A small binder for this bacterial molybdenum cofactor carrier faced a problem of mixed chemistry. The site combined greasy side chains, which favor burial, with charged groups and backbone amides, which need polar partners once water is displaced. Both the structures and the binding outcomes described here were computed, not measured.

Target sequence: MLLKIISGGQTGADRAALDAGLDAGFPIGGSCPVGRMAEDGPIDQRYNLLEIGGGYRQRTRKNVADGDGTAIFYDAYLQGGTEATVAFCIKQGKPYKLIDIALVTQTVAVDLLMDFVQQFNISILNVAGPRASGCPAIYDYVNQVISQVIQRSMAE

Starting binder: MRREDLEDALRRGDAVSQRLRRADGSISPAFALSFHGGDRLTVDYVFEDDPDNIRTMSIDDFFRRQSA

In silico complex, binder last:
């Protein structure tokens, strides 16, 4: 049963997932770089994230490790740092689900993620994907999909 | 695995692991990650022992290099 959303706090996919949790009153967390670095300035304290050393790469590694599985959103190509998340999932033997927003509708993405959470008994879902500057459409897509995953999880 | 099955699994975003024959003749497990259209279908993939390095080949070549 899904209990928590974690992410890194960057603009785009990360922020969208954390906002979905906050808006629903659902538990959130994750790790971010020391200094709360993000593209749009320091990450607001309302995102209850743990600061860790080693920059973006190390907090990505830790979020993969802390999650029971990772939902990875991207637009056509794995790039802009999102490829590192996939590599960490493979290195750590952690479940992952890739959602190409260019191919998959939001409704289908919700179904795929509900199945993913059930298949791997995910309680802590890590969410990853590009930052807003690299993919303008990513925030709205991820926010809507994760909001619906949360709503369906709370109804079950 | 059939080619249609690979395409369907990639559309669903499933982790797809296959054993691939490398240029030196060795056989290594690899993960197919995504595929792309256009004039030619290509697959992005990584070897399990080298997952930081995304590689690309045609889907026909990827399927042909499969090993049991």
């Amino acid at each position: 049963m899904l209990l928590k959303i974690i992410s890194g706090g960057q603009t785009g996919a990360d922020r969208a997932a954390l906002d979905a949790g906050l808006d629903a009153g659902f538990p959130i967390g994750g790790s971010c770089p020391v200094g709360r670095m993000a593209e749009d300035g320091p990450i607001d304290q309302r995102y209850n994230l743990l600061e860790i050393g080693g920059g973006y790469r190390q907090r990505t590694r830790k979020n993969v490790a802390d999650g029971d599985g990772t939902a990875i959103f991207y637009d056509a190509y794995l790039q802009g740092g999102t490829e590192a998340t996939v590599a960490f999932c493979i290195k750590q033997g952690k479940p992952y689900k890739l959602i190409d927003i260019a191919l998959v509708t939001q409704t289908v993405a919700v179904d795929l993620l509900m199945d993913f959470v059930q298949q791997f008994n995910i309680s802590i879902l890590n969410v990853a994907g590009p930052r807003a500057s690299g993919c303008p459409a990513i925030y709205d897509y991820v926010n809507q999909v994760i909001s619906q995953v949360i709503q369906r999880s709370m109804a079950e | 695995m059939r080619r249609e099955d690979l395409e369907d699994a990639l559309r669903r975003g499933d982790a797809v692991s296959q054993r691939l024959r490398r240029a030196d003749g060795s056989i290594s497990p690899a993960f197919a990650l995504s595929f792309h259209g256009g004039d030619r279908l290509t697959v992005d993939y990584v070897f399990e022992d080298d997952p930081d390095n995304i590689r690309t080949m045609s889907i026909d070549d990827f399927f042909r290099r499969q090993s049991a």

Each candidate was compared with the parent sequence, the best binder up to that point, and its mutations were carried forward only if it did better. All mutations were in the binder and came in groups, so explanations of their individual effects are inferences.

## Candidate 1

The first candidate was p.Gly13Trp/p.Leu33Met/p.Phe35Pro/p.Asp52Tyr. Loop residue Gly13 had formed a backbone hydrogen bond with target Leu98. On the second strand, Leu33 had rested against target Leu78 and Val86, and Phe35 against Leu103. Loop residue Asp52 had formed salt bridges with target Arg57 and Lys91.

Predicted affinity fell sharply, and no reliable binding geometry emerged. Tyrosine lacks the charge for those salt bridges, and proline may have disrupted the strand.

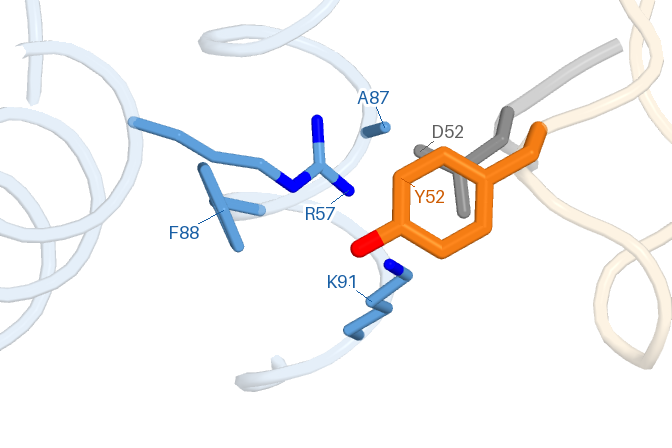
The p.Asp52Tyr mutation is overlaid on the parent pose near Arg57, Ala87, Phe88 and Lys91, with the old side chain gray, the new one orange and target residues blue. The close-ups each come from a single predicted structure, whose polar contacts are dashed; a bond that most other predictions lack is treated as absent in the text.

## Candidate 2

In p.Gly13Ile/p.Asp14Gln/p.Leu33Ile/p.Ile54Trp, Gly13 and Leu33, the partners of target Leu98, Leu78 and Val86, changed again. In the loops, Asp14 had paired with target Lys97, and Ile54 had leaned on target Glu83.

The predicted effect was strongly negative, and the binder's placement became uncertain. Glutamine removed a complementary charge, while a side chain at position 13 may have hindered the close approach of the backbones.

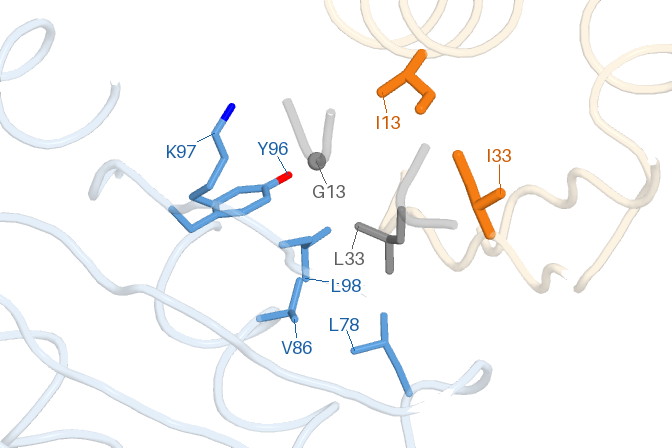
The p.Leu33Ile and p.Gly13Ile mutations are overlaid on the parent pose beside target Leu78, Val86 and Leu98.

## Candidate 3

Next came p.Asp14Lys/p.Ser34Ala/p.Pro51Ile. Asp14 had bridged to target Lys97, strand residue Ser34 had touched target Tyr74, and loop residue Pro51 had nestled against the target helix at Ala87, Ile90 and Lys91.

By the model, this binder was much less likely to bind, and it had no dependable pose. Lysine facing lysine would turn attraction into repulsion, and losing proline may have loosened the loop.

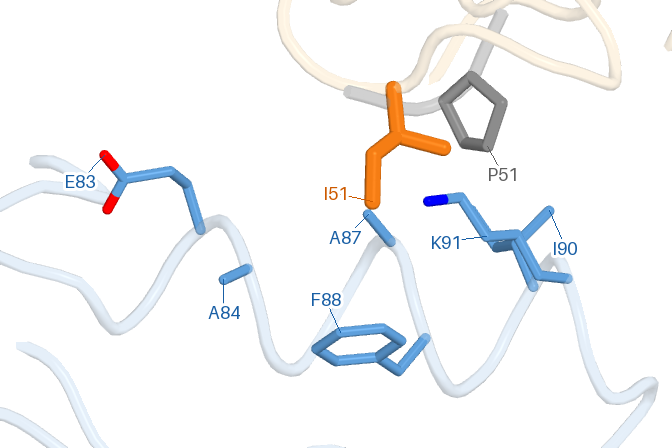
The p.Pro51Ile mutation is overlaid on the parent pose near target Ala87, Ile90 and Lys91.

## Candidate 4

The set p.Ser34Pro/p.Leu41Asp/p.Glu48Ile/p.Arg64Ala lay mostly outside the interface. Ser34 had met target Tyr74 and loop residue Glu48 had grazed target Ile90, but loop residue Leu41 and helical Arg64 had no lasting target partner.

These mutations were expected to hurt badly, and the complex could not be modelled with confidence. The binder's fold may have suffered, since proline lacks the amide hydrogen used in strand pairing.

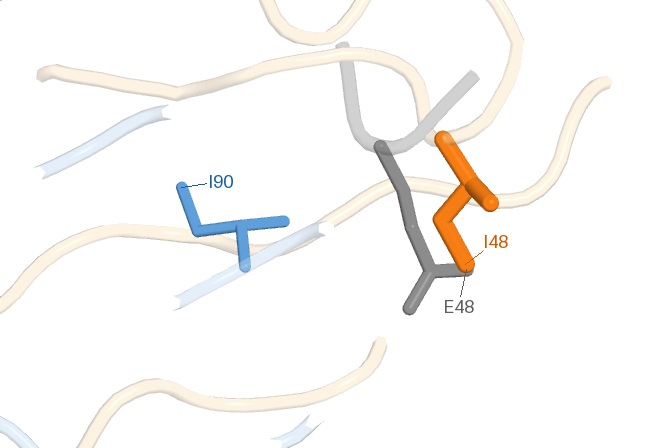
The p.Glu48Ile mutation is shown with target Ile90.

## Candidate 5

This candidate carried p.Arg12Met/p.Asp14Glu/p.Ala15Glu/p.His36Lys. Arg12, in the first helix, had contacted target Leu112 and made a hydrogen bond involving backbone with Lys97, Asp14's partner. In the loops, Ala15 had touched target Tyr96, while His36 had lain against target Tyr77 and hydrogen-bonded to the backbone of Ala76.

Predicted affinity dropped steeply. The binder adopted a different pose, in which Met12 brushed target Arg131, Glu15 paired with target Arg57, and Glu14 and Lys36 found no stable partners. The new salt bridge apparently could not replace the original network.

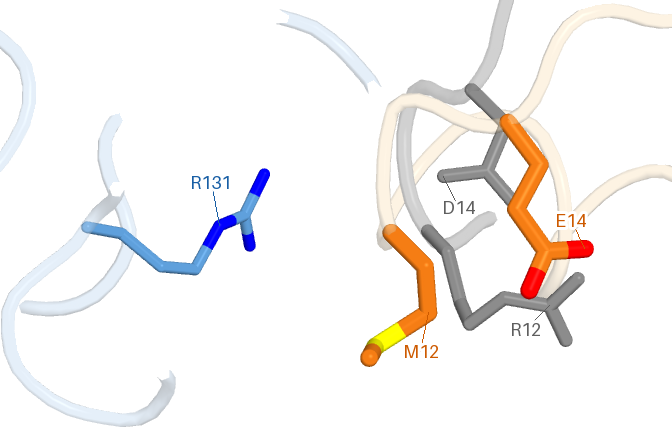
The p.Arg12Met and p.Asp14Glu mutations are shown with target Arg131, the old binder overlaid on the new pose.

## Candidate 6

With p.Arg12Glu/p.Gly13Pro/p.Phe31Tyr/p.Phe35Tyr, two regions changed. Arg12 and Gly13 had engaged target Lys97, Leu98 and Leu112, while strand residues Phe31 and Phe35 had covered target Ile90 and Leu103, respectively.

The model made binding far less likely and offered no trustworthy arrangement. Proline may have distorted the backbone facing target Leu98, and the tyrosines may have brought hydroxyls into nonpolar surroundings.

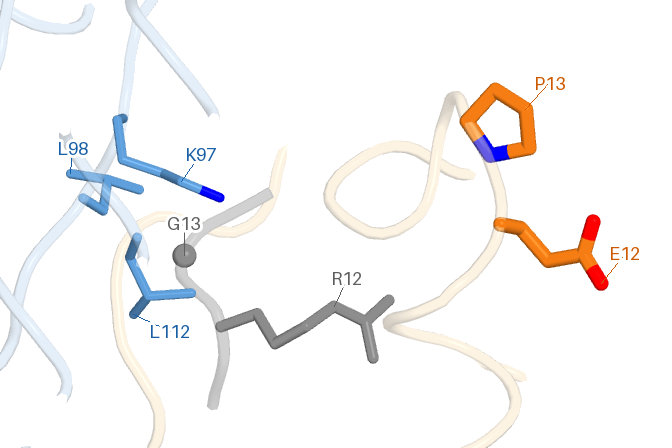
The p.Arg12Glu and p.Gly13Pro mutations are overlaid on the parent pose with target Lys97, Leu98 and Leu112.

## Candidate 7

Loop positions alone changed in p.Ala15Ile/p.Glu48Ile/p.Asp52Asn. Ala15 had adjoined target Tyr96, Glu48 had skimmed Ile90, and Asp52 had paired with Arg57 and Lys91.

A large negative effect was predicted, with the pose unresolved. Asparagine keeps aspartate's size but not its charge, which probably mattered beside these basic residues. Isoleucine may also have crowded target Tyr96.

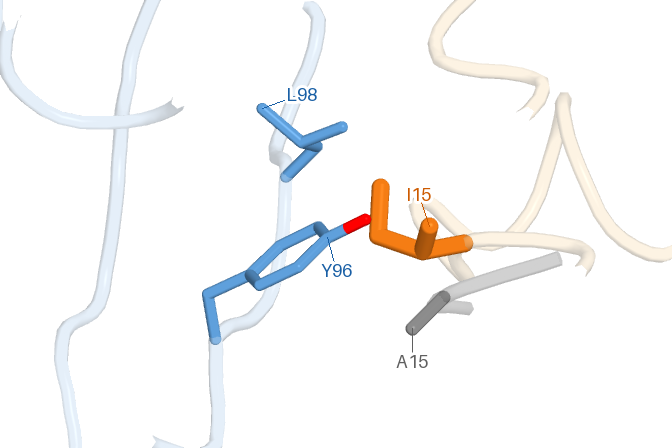
The p.Ala15Ile mutation is overlaid on the parent pose beside target Tyr96 and Leu98.

## Candidate 8

The mutations were p.Gly13Ala/p.Ala15Leu/p.Glu48Arg/p.Asp52Glu. Gly13 and Ala15 had met the target strand at Leu98 and Tyr96. Glu48 had lain just within reach of target Ile90, and Asp52 had bridged Arg57 and Lys91.

Predicted affinity fell a long way, and no convincing complex formed in the model. Glutamate preserved the charge at position 52, so its extra length, added bulk at positions 13 and 15, or the charge reversal at 48 could have been responsible.

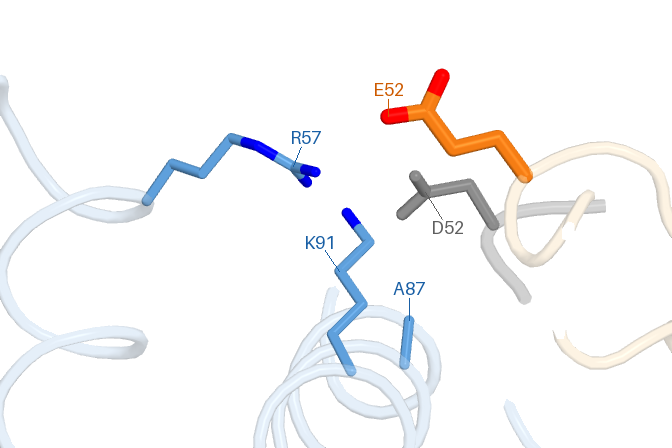
The p.Asp52Glu mutation is overlaid on the parent pose near target Arg57, Ala87 and Lys91.

## Candidate 9

In p.Arg11Asn/p.Phe31Tyr/p.Glu48Asp, helical Arg11 had only brushed target Val104. Phe31 had sat against target Ile90, which Glu48 had touched lightly.

The combination was expected to hurt considerably. Asn11 still brushed target Val104, but Tyr31 only grazed Ile90 and Asp48 lost touch with it. Binder Gly37 gained a backbone hydrogen bond with target Ala76 and Ile54 reached target Leu78, while Ser34 left target Tyr74. Poorer coverage of Ile90 may have contributed, though the contacts did not fully explain so large a loss.

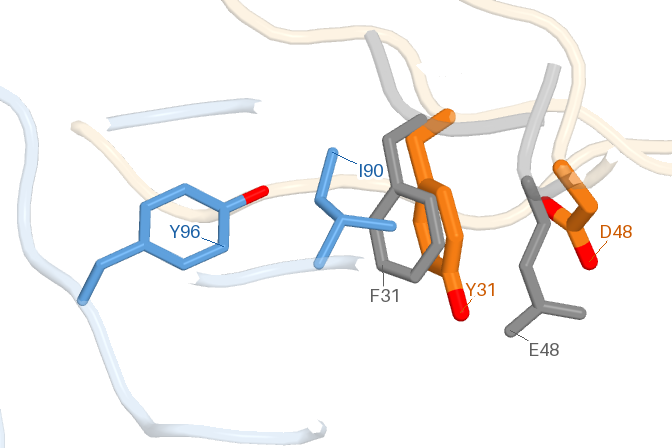
The p.Phe31Tyr and p.Glu48Asp mutations are shown with target Ile90 and Tyr96.

## Candidate 10

Then came p.Arg12Tyr/p.Phe31Val/p.Leu33Met/p.Val46His. Arg12 had engaged target Lys97 and Leu112, and Leu33 had met Leu78 and Val86. Target Ile90 had been contacted by Phe31 and, marginally, by Val46 on the third strand.

Binding became much less likely by the model, which could not place the binder reliably. Valine may have been too short to cover target Ile90, and tyrosine may have fitted poorly in place of flexible arginine.

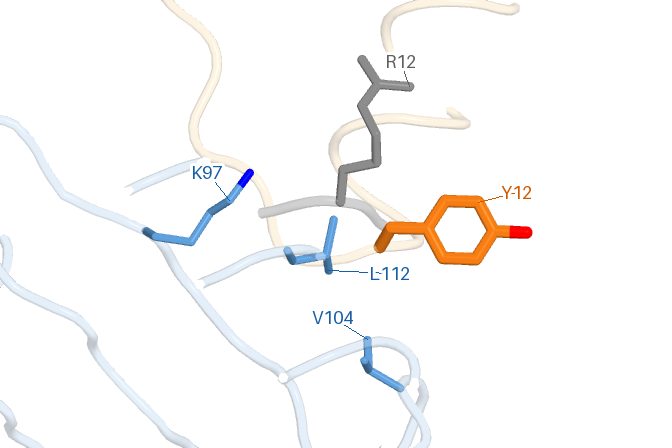
The p.Arg12Tyr mutation is overlaid on the parent pose with target Lys97, Val104 and Leu112.

## Candidate 11

The candidate p.Phe31Leu/p.Leu33Gln/p.Asp52Ser altered the side chains that had faced target Ile90, the Leu78 and Val86 patch, and the Arg57 and Lys91 pair, respectively.

The predicted effect was heavily negative, leaving the pose in doubt. Glutamine's amide would find little to hydrogen-bond with among hydrocarbons, and serine could not maintain salt bridges.

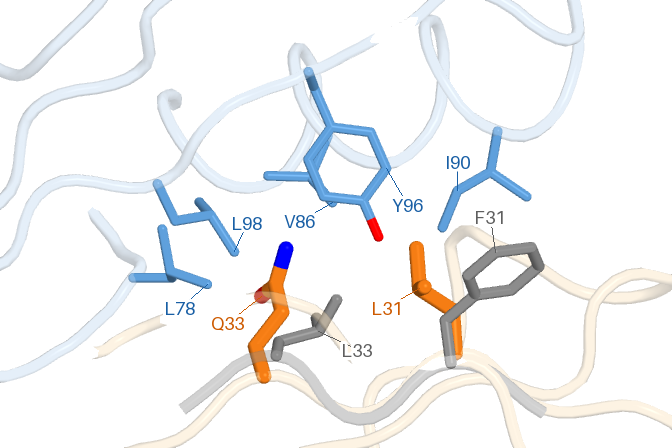
The p.Leu33Gln and p.Phe31Leu mutations are overlaid on the parent pose near target Leu78, Val86 and Ile90.

## Candidate 12

In p.Ala15Phe/p.His36Phe/p.Pro51Arg, every change lay in a loop. Ala15 had touched target Tyr96, His36 had engaged Ala76 and Tyr77, and Pro51 had fitted against Ala87, Ile90 and Lys91.

A steep fall in affinity was predicted, without a credible binding mode. Phenylalanine may have been too large at position 15, and arginine would bring positive charge close to target Lys91.

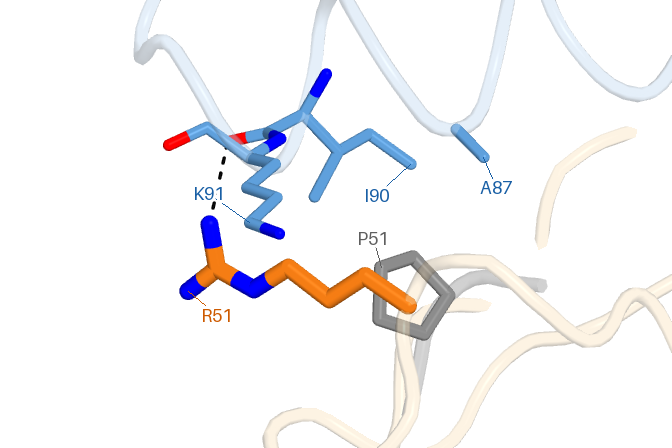
The p.Pro51Arg mutation is shown with target Ala87, Ile90 and Lys91.

## Candidate 13

The next set was p.Ala15Gly/p.Leu33Asp/p.Glu48Asp/p.Ile54Ser. Ala15 had contacted target Tyr96, Leu33 had covered Leu78 and Val86, Glu48 had grazed Ile90, and Ile54 had rested on Glu83.

These changes were expected to hurt greatly, and no pose was well supported. Burying aspartate against a greasy patch would be costly, while glycine and serine gave up nonpolar surface.

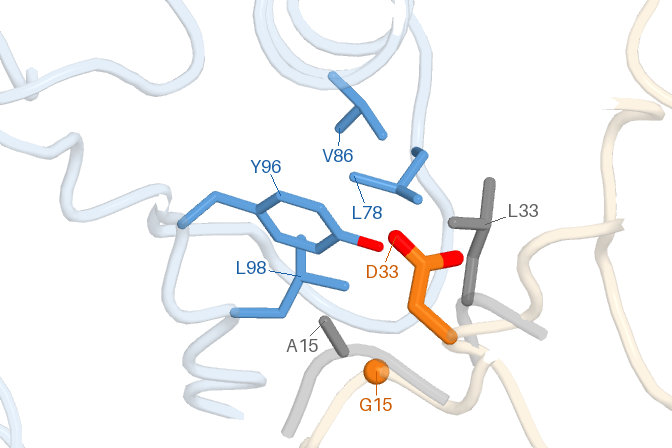
The p.Leu33Asp and p.Ala15Gly mutations are overlaid on the parent pose with target Leu78, Val86 and Tyr96.

## Candidate 14

In p.Phe35Leu/p.Thr42Ser/p.Glu48Ala, Phe35 had lain against target Leu103. Thr42, on the third strand, had no regular target partner, and Glu48 had made glancing contact with target Ile90.

Predicted affinity fell markedly. None of the new side chains held a consistent target contact. Leucine, although hydrophobic, perhaps lacked the ring's reach toward target Leu103.

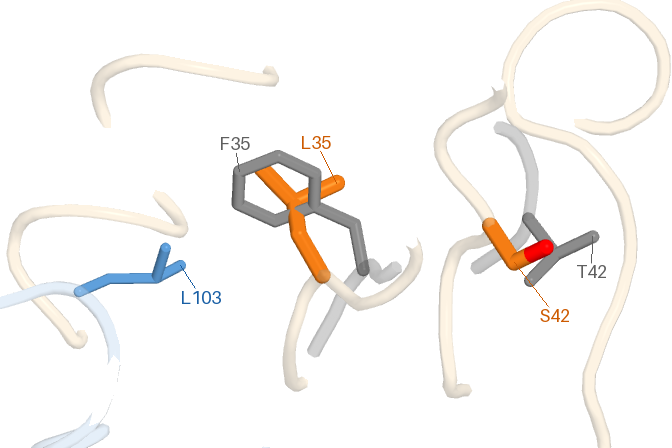
The p.Phe35Leu and p.Thr42Ser mutations are shown with target Leu103.

## Candidate 15

This candidate combined p.Ala23Asp/p.Phe31His/p.Gly38Pro/p.Ile54Leu. Loop residues Ala23 and Gly38 had made no lasting target contact. Phe31 had covered target Ile90, and Ile54 had leaned on target Glu83.

The predicted effect was positive, and this became the parent sequence. His31 kept the contact with target Ile90, Pro38 settled against Tyr77, and Leu54 reached Leu78 as well as Glu83. Asp23 had no target partner. Elsewhere, binder Leu33 met target Tyr96, Arg40 met Leu103, and Gly37 formed a backbone hydrogen bond with Ala76.

Proline may have stiffened its loop while offering a nonpolar ring to tyrosine. The Gly37 bond and a contact from position 54 to target Leu78 had also appeared in candidate 9, so they alone did not guarantee a predicted gain.

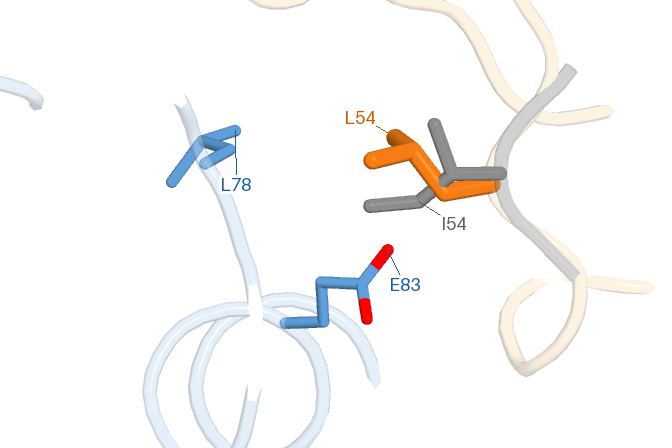
The p.Ile54Leu mutation is shown with target Leu78 and Glu83.

## Candidate 16

The new parent received p.Ala15Ser/p.Pro29Leu/p.Phe63Leu. Ala15 had touched target Tyr96, whereas Pro29, on the second strand, and Phe63, in the second helix, had no persistent target contacts.

By the model, this candidate was more likely to bind, and its mutations were kept. Ser15 stayed against target Tyr96 and added a hydrogen bond to it. Neither new leucine engaged the target, and binder Leu54 lost contact with target Glu83. Serine plausibly helped by supplying a hydroxyl with little extra bulk, though the leucines could have acted through the fold.

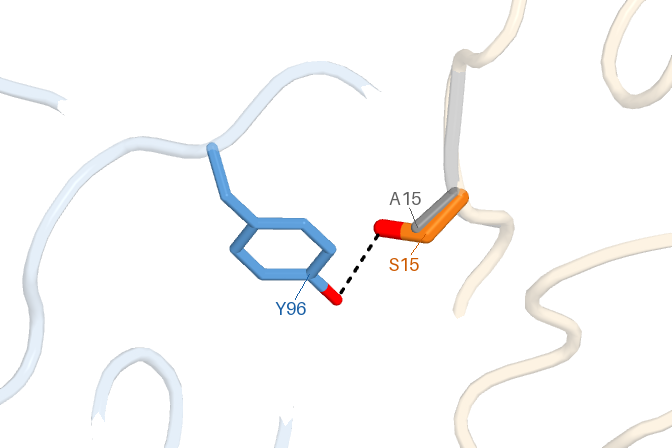
The p.Ala15Ser mutation is shown with target Tyr96.

## What the predictions favored

Candidate 16 was the best design overall, with a confidently predicted interface and the mutations of candidate 15 retained.

Final binder: MRREDLEDALRRGDSVSQRLRRDDGSISLAHALSFHGPDRLTVDYVFEDDPDNLRTMSIDDFLRRQSA

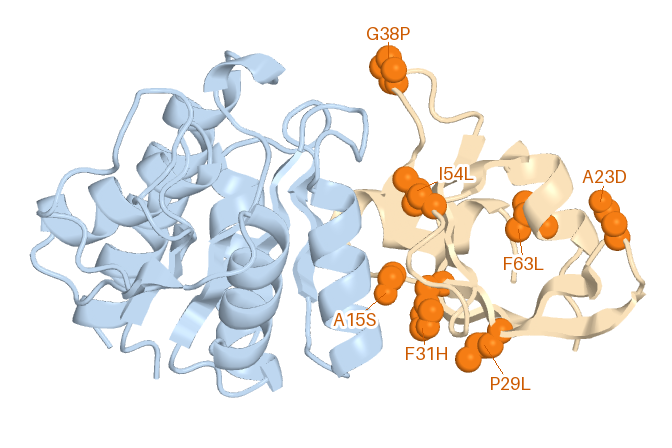
The whole final complex is shown with the target pale blue, the binder pale orange and side chains that differ from the start as orange spheres.

Along the target strand from Tyr96 to Leu98, the predictions favored binder Arg12, glycine at 13 for backbone pairing, aspartate at 14 opposite Lys97, and a small hydrogen-bonding serine at 15. At the target helices, they favored compact Pro51 against Ala87, Ile90 and Lys91, and Asp52 bridging Arg57 and Lys91.

The nonpolar target surface was best served by a histidine or phenylalanine ring at binder position 31 over Ile90, Leu33 against Val86 and Tyr96, Phe35 against Leu103, and Leu54 against Leu78. Binder Ser34 met target Tyr74, His36 and Pro38 lay against Tyr77, and Gly37 paired with the backbone of Ala76.

With the caution that no mutation was tested alone, the predictions argued against bulk at binder positions 13 and 15, replacing either aspartate at 14 or 52, polar side chains at 33, and proline at 34 or 35.